The surface that the binder covers is the face of a β-sheet and the loops and helices around it, where exposed aromatic and aliphatic side chains lie beside acidic ones. It belongs to the ribosomal silencing factor RsfS from an Omnitrophica bacterium.

Target sequence: MLPKKIATTIRELAEDKKAEDVLILDVKKQSSFAHYFIITHGNTERHVTAIAENIASEMKKKGEPAWQVEGLRESKWVLLDFGSVVVHVFLKDIREFYALERLWGDAKRI

The starting design, a 94-residue minibinder: MKPKIKEIKLEAQDRRGKGKYDVLSVSIYEEEDNMLAAYLRVIDKNDDGLFDELEMVAAAPEMLEVVEEIAEFIEENDGVTPSELEEFLKKLLR

A model of the two together, with the target as the first chain:
């Protein structure tokens, strides 16, 4: 699948599990290796787990398994590395603390 | 003012499918809450077995100095093997 299609599919999968404030950043101009970062949050660790596990399992069924999934055990910050697309699923207050989208504020949102 | 690091994971991956490793992923977990605190890729840009390009995919603010130490190690050696990087990373845990 093309990177943009991967990113929009992941947004749909996150929304299916009620992920909040799903943001796709086009980082092709800012990153040599990633095309899109996806940032979202859940309200509890269990909600974060549900979002992240759904993304991982459904993308695997579509032939696009993650290269690596980190942080799932604690589910405070889960990172899913799909290569050109990197997904961050945070607890809400962890998202606010790290403020990754402010660091990438010049990136186009889609 | 270095954060307390619980664990550093290094995983070698053949992302190009050429039968040899071309990416080293580095995951750093901090001791407080055992939470992911940084995720880096180190890339064999020239396909010569020397991993010479670091990408900071994500890092908590408190990990930025640690990430810089890793970047300086790679730059000072003009690229590193997986074993050299692993040995350096073990020193960060000490």
């Amino acid at each position: 699948m093309l990177p943009k299609k991967i990113a929009t599919t992941i947004r749909e999968l996150a929304e299916d599990k009620k992920a909040e404030d799903v943001l796709i950043l086009d980082v092709k101009k800012q990153s040599s290796f990633a095309h899109y970062f996806i940032i979202t949050h859940g309200n509890t660790e269990r909600h974060v787990t549900a979002i992240a596990e759904n993304i991982a399992s459904e993308m695997k069924k579509k032939g696009e398994p993650a290269w690596q999934v980190e942080g799932l055990r604690e589910s405070k910050w889960v990172l899913l590395d799909f290569g050109s697309v990197v997904v961050h699923v945070f607890l809400k207050d962890i998202r606010e603390f790290y403020a990754l989208e402010r660091l990438w504020g010049d990136a186009k949102r889609i | 003012m270095k954060p307390k690091i619980k664990e550093i994971k290094l995983e070698a991956q053949d992302r190009r499918g050429k039968g040899k490793y071309d990416v080293l992923s580095v995951s750093i977990y901090e001791e407080e809450d055992n939470m992911l605190a940084a995720y880096l890729r180190v890339i064999d840009k020239n396909d010569d077995g020397l991993f010479d390009e670091l990408e900071m995919v994500a890092a908590a603010p408190e990990m930025l100095e640690v990430v810089e130490e890793i970047a300086e190690f790679i730059e000072e050696n003009d690229g590193v093997t997986p074993s050299e990087l692993e040995e350096f990373l073990k020193k960060l845990l000490r």

Every structure and every verdict on binding here comes from computation, with no experiment behind it. Each variant makes substitutions in the binder and is compared with the running best, initially the starting design. Substitutions carry forward only when the variant ranks higher.

The first variant has tryptophan in place of Tyr29, on the binder's second strand, and valine in place of Leu36, in the following loop. It ranks far lower. Tyrosine hydrogen-bonds to target Glu70 and the backbone of Gly71, whereas tryptophan only grazes them. Valine keeps leucine's contact with target Trp77 and adds a backbone hydrogen bond to Tyr98, but no longer rests against Glu70. Salt bridges elsewhere also disappear, and the cost cannot be divided between the substitutions.

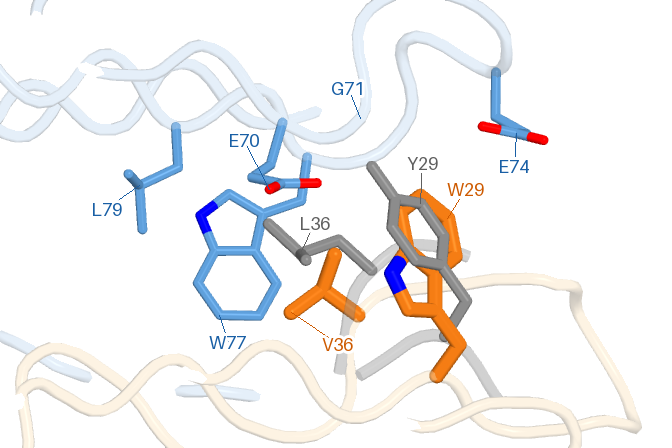
Tryptophan in place of Tyr29 and valine in place of Leu36, with old side chains gray, new ones orange, and target residues, including Glu70, Gly71 and Trp77, blue. Here and below, any dashes link polar atoms that lie close in one sampled model; some don't hold up in repeat predictions, and the text doesn't count them.

With methionine in place of Leu36, the ranking is essentially unchanged. Methionine lies against target Glu70 and Trp77 as leucine does, and also reaches Leu79. A flexible nonpolar chain seems an adequate stand-in here, but leucine stays.

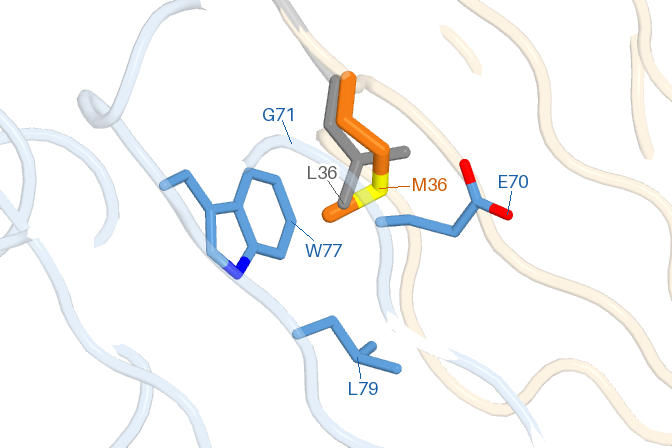
Methionine in place of Leu36, beside target Glu70, Trp77 and Leu79.

Histidine in place of Tyr29 ranks lower. The smaller ring still hydrogen-bonds to target Glu70, but gives up both the packing and the backbone hydrogen bond at Gly71. Tyrosine's reach to that target loop probably matters, although polar contacts from binder Arg15 and Ser25 are lost too.

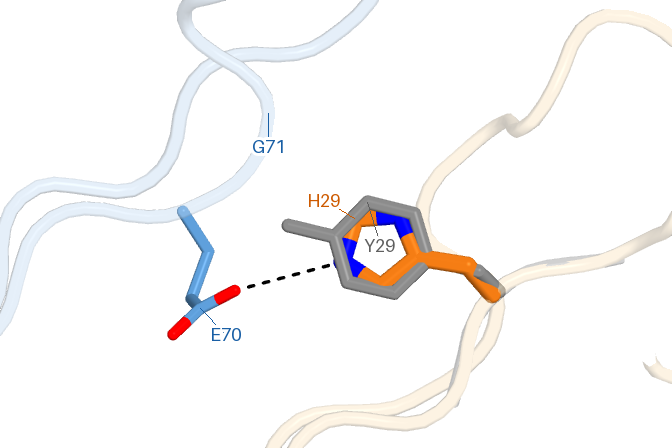
Histidine in place of Tyr29, near target Glu70 and Gly71.

Putting tryptophan in place of Leu36 lowers the ranking. The indole retains leucine's contacts, touches target Leu79 and hydrogen-bonds to the backbone of Trp77. Meanwhile, binder Ser25 loses its hydrogen bond to target Gln68, and binder Tyr29 its bond to target Gly71. The bulky ring may make its own contacts at its neighbours' expense.

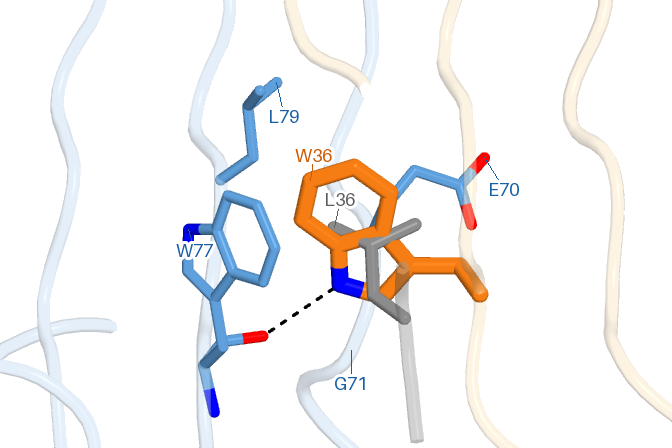
Tryptophan in place of Leu36, with target Glu70, Gly71, Trp77 and Leu79.

Threonine in place of Ser25, on the second strand, together with isoleucine in place of Val57, on the fourth, ranks higher. Threonine preserves the hydrogen bond to target Gln68 and adds packing against it. Isoleucine keeps the contact with target Val86 and extends to Phe37. Each side chain grows by one carbon, plausibly filling spare room without changing the chemistry. Either could be responsible, and both enter the running best.

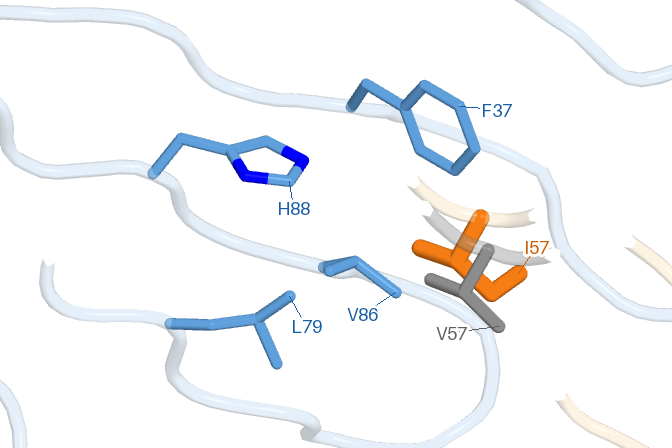
Isoleucine in place of Val57, among target Phe37, Leu79, Val86 and His88.

A variant with tyrosine in place of Leu36 and glutamate in place of Tyr39, on the third strand, ranks far lower. It yields no reliable model of the complex, so only the old contacts can guide us. Binder Tyr39 hydrogen-bonds to target Gln68 and Asp81 and also lies against Glu70 and Leu79. Glutamate would remove that ring and set a negative charge between acids, a likely penalty, though the larger residue at position 36 may contribute.

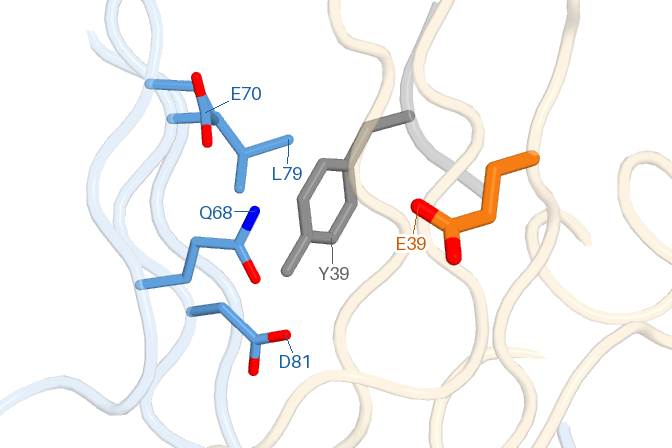
Glutamate in place of Tyr39, laid onto the earlier design's pose beside target Gln68, Glu70, Leu79 and Asp81.

Glutamine in place of Leu36 also ranks far lower. It still meets target Glu70 and Trp77 and gains a hydrogen bond to the Trp77 backbone, but lacks the contact with Leu79 that leucine makes in the running best. Burying an amide means stripping away its water, a cost that the new bond may not repay.

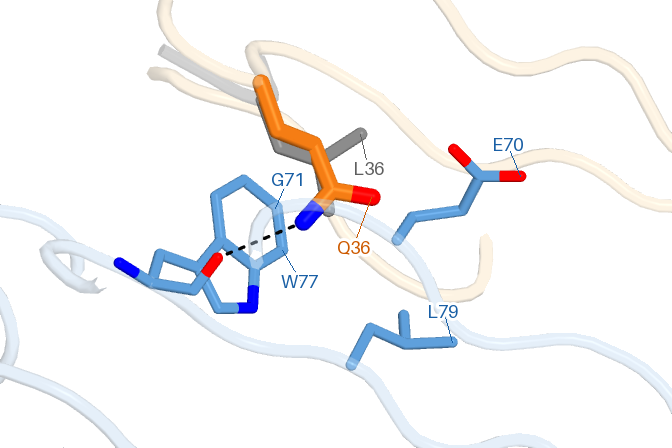
Glutamine in place of Leu36, next to target Glu70, Trp77 and Leu79.

Lysine in place of Glu11, on the first strand, and lysine in place of Arg41, on the third, leave the ranking about level. At position 11, a close approach of like charges becomes a salt bridge with target Glu70. At position 41, lysine keeps the salt bridge to target Asp81 but loses arginine's hydrogen bond to the backbone of Gly83. Gains and losses may cancel, and neither substitution is kept.

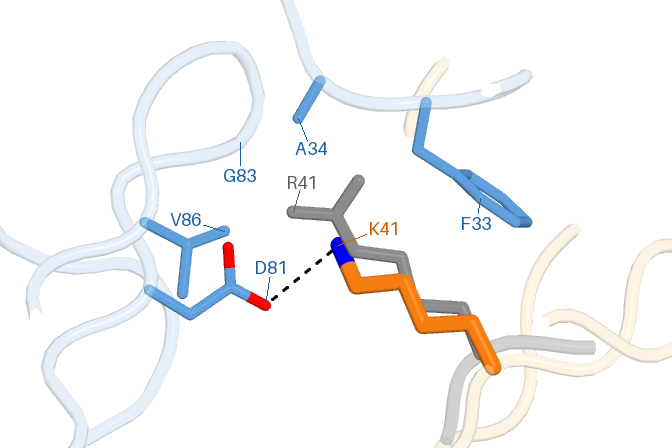
Lysine in place of Arg41, near target Phe33, Asp81 and Gly83.

With asparagine in place of Met35, in the loop, and glycine in place of Ala58, on the fourth strand, the design ranks higher. Asparagine stays against target Lys76 but gives up Ile94 and Tyr98, and glycine scarcely reaches target Trp77 and Leu100, where alanine packs. These local losses do not explain the improvement. The binder may settle differently, since its Val23 now meets target Phe33 and its Pro61 meets target Phe97. Both substitutions carry forward.

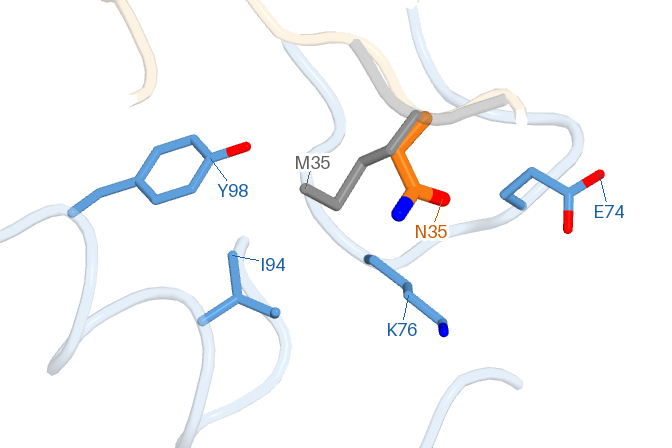
Asparagine in place of Met35, with target Lys76, Ile94 and Tyr98.

Glycine in place of Asn34, in the same loop, sends the ranking far lower. The asparagine only brushes target Arg73 and Glu74, yet without it the binder cannot be placed with confidence. Direct contacts offer little explanation. Glycine's flexibility may loosen the loop that positions binder Leu36.

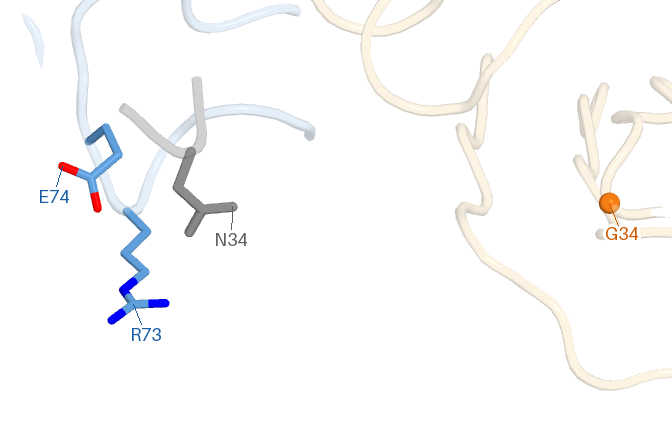
Glycine in place of Asn34, laid onto the earlier design's pose near target Arg73 and Glu74.

Alanine in place of Arg15, in the loop after the first strand, ranks higher. Arginine lies against target Trp67 and forms a salt bridge with Asp81. Alanine forfeits the bridge but nestles against both Trp67 and Phe33, and binder Arg16 also comes to touch target Phe33. A small side chain perhaps lets the loop approach these rings, while binder Arg41 still pairs with the acid. Alanine joins the running best.

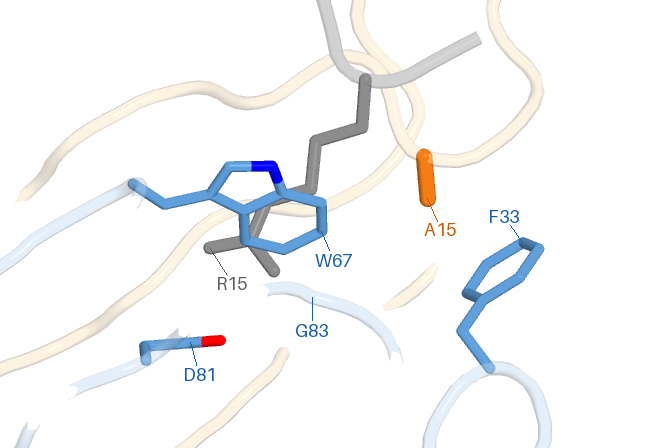
Alanine in place of Arg15, beside target Phe33, Trp67 and Asp81.

Isoleucine in place of Ala38, on the third strand, and leucine in place of Glu62, in the first helix, make no real difference to the ranking. Position 38 remains at the fringe of target Trp77, and position 62 goes from grazing target Phe97 to having no consistent partner. The added nonpolar bulk apparently finds little to cover, and it is not retained.

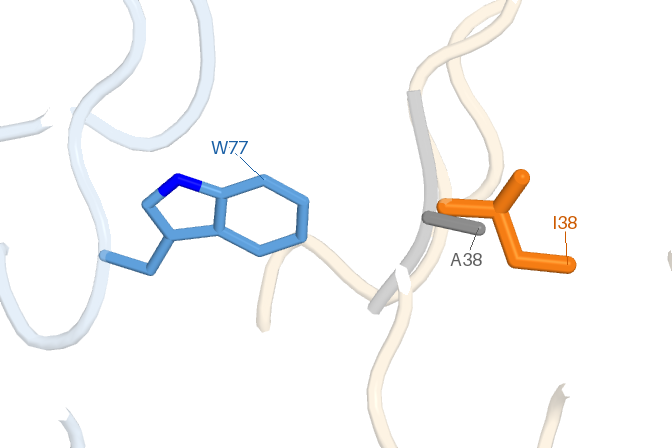
Isoleucine in place of Ala38, near target Trp77.

Combining methionine in place of Leu36 with lysine in place of Arg41 gives a variant that ranks far lower. Methionine keeps the packing on target Glu70 and Trp77, but the backbone hydrogen bond now linking position 36 to target Tyr98 is gone. Lysine again holds target Asp81 and loses Gly83. Each substitution appears earlier in a variant that ranks level, so tolerance seems to depend on the surrounding sequence.

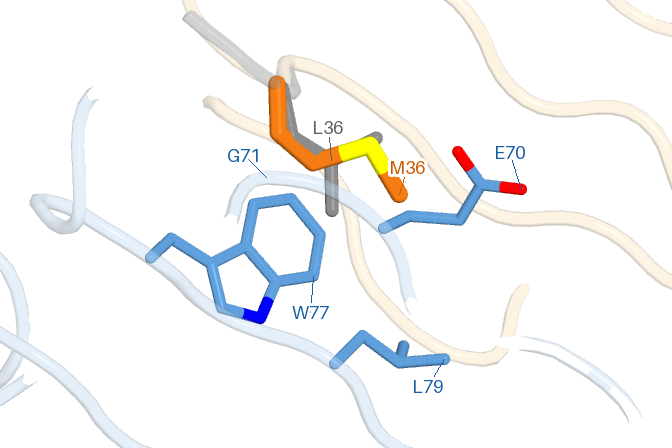
Methionine in place of Leu36, with target Glu70, Gly71, Trp77 and Leu79.

The design ranks lower with valine in place of Arg41. Valine touches target Phe33 but can supply neither the salt bridge to Asp81 nor the hydrogen bond to Gly83. Binder Ala15 and Arg16 also lose their hold on target Phe33. With Arg15 already gone, the positive charge at position 41 may be especially useful.

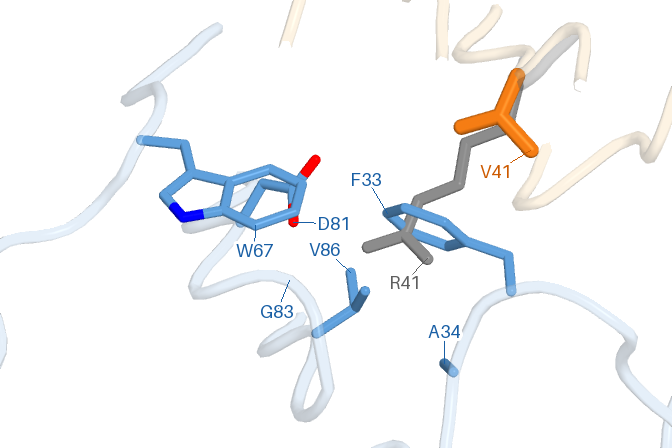
Valine in place of Arg41, among target Phe33, Trp67, Asp81 and Gly83.

Alanine in place of Asn35, in the loop, with proline in place of Ala59, on the fourth strand, ranks far lower. No dependable arrangement of the complex emerges. Both original residues make only glancing contact, the asparagine with target Glu74 and Lys76, the alanine with target Trp77, Tyr98 and Leu100. Proline lacks a backbone amide hydrogen and could distort the strand, but its effect is not isolated.

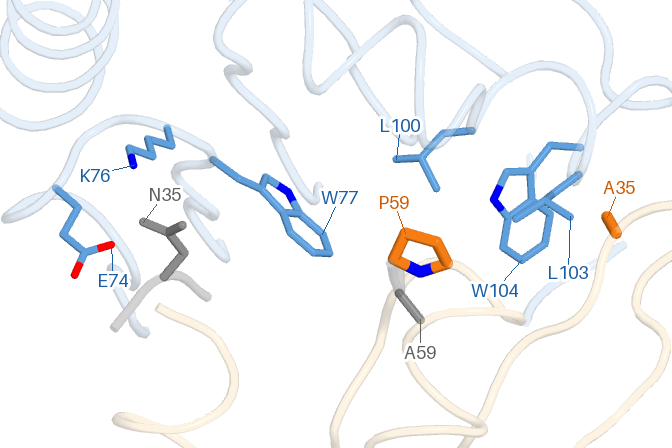
Alanine in place of Asn35 and proline in place of Ala59, laid onto the earlier design's pose near target Lys76, Trp77 and Leu100.

Leucine in place of Asp14, just after the first strand, and isoleucine in place of Tyr29 together rank lower. Position 14 hardly meets target Trp67 with either side chain. Isoleucine, however, loses tyrosine's hydrogen bonds to target Glu70 and Gly71, making it the likelier cause. Binder Gln13 and Thr25 also lose their bonds to target Gln68.

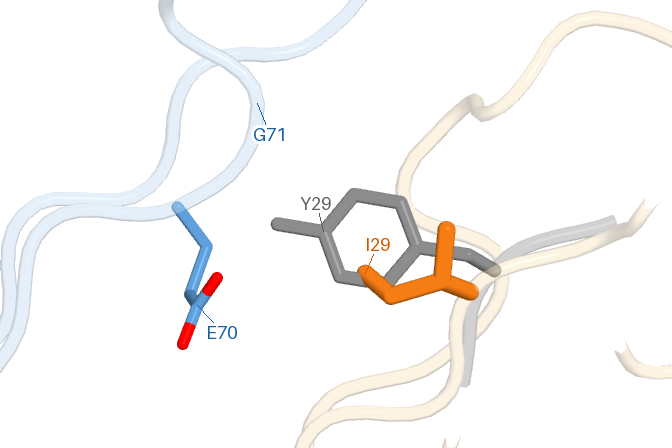
Isoleucine in place of Tyr29, beside target Glu70 and Gly71.

Isoleucine in place of Leu50, in the loop before the fourth strand, ranks about the same. Neither side chain has a lasting contact with the target, which fits the lack of effect, and leucine remains.

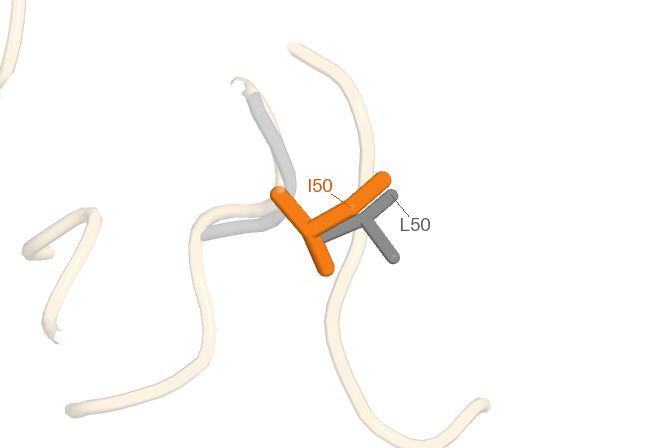
Isoleucine in place of Leu50, with no target residue near enough to draw.

The best design overall is therefore the variant that introduces Ala15, which also carries Thr25, Asn35, Ile57 and Gly58. It ranks far higher than the start, and its interface is predicted with confidence.

Its sequence: MKPKIKEIKLEAQDARGKGKYDVLTVSIYEEEDNNLAAYLRVIDKNDDGLFDELEMIGAAPEMLEVVEEIAEFIEENDGVTPSELEEFLKKLLR

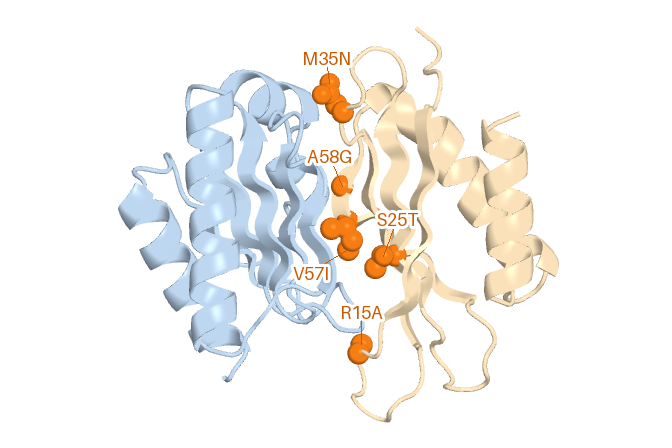
The whole final complex, with the target pale blue, the binder pale orange and the side chains that differ from the start as orange spheres.

Against this target, the predictions favor a binder that meets the acids of the sheet with hydrogen-bond donors and positive charge. Tyrosine at binder position 29 spans target Glu70 and Gly71, tyrosine at 39 covers target Leu79 while bonding to Asp81, and arginine at 41 links target Asp81 and Gly83. Beside target Trp77, position 36 does best with a medium-sized nonpolar side chain, most dependably leucine.

Around this core, the predictions favor modest adjustments of fit: alanine at 15 against target Phe33 and Trp67, and threonine at 25 on target Gln68 together with isoleucine at 57 on target Phe37 and Val86. Asparagine at 35 and glycine at 58 are likewise supported only as a pair. The predictions argue against replacing binder Tyr29, putting a bulky or polar residue at 36, removing the charge at 41, or introducing glycine at 34. On the weaker evidence of paired substitutions, they also disfavor an acid at 39 and proline at 59.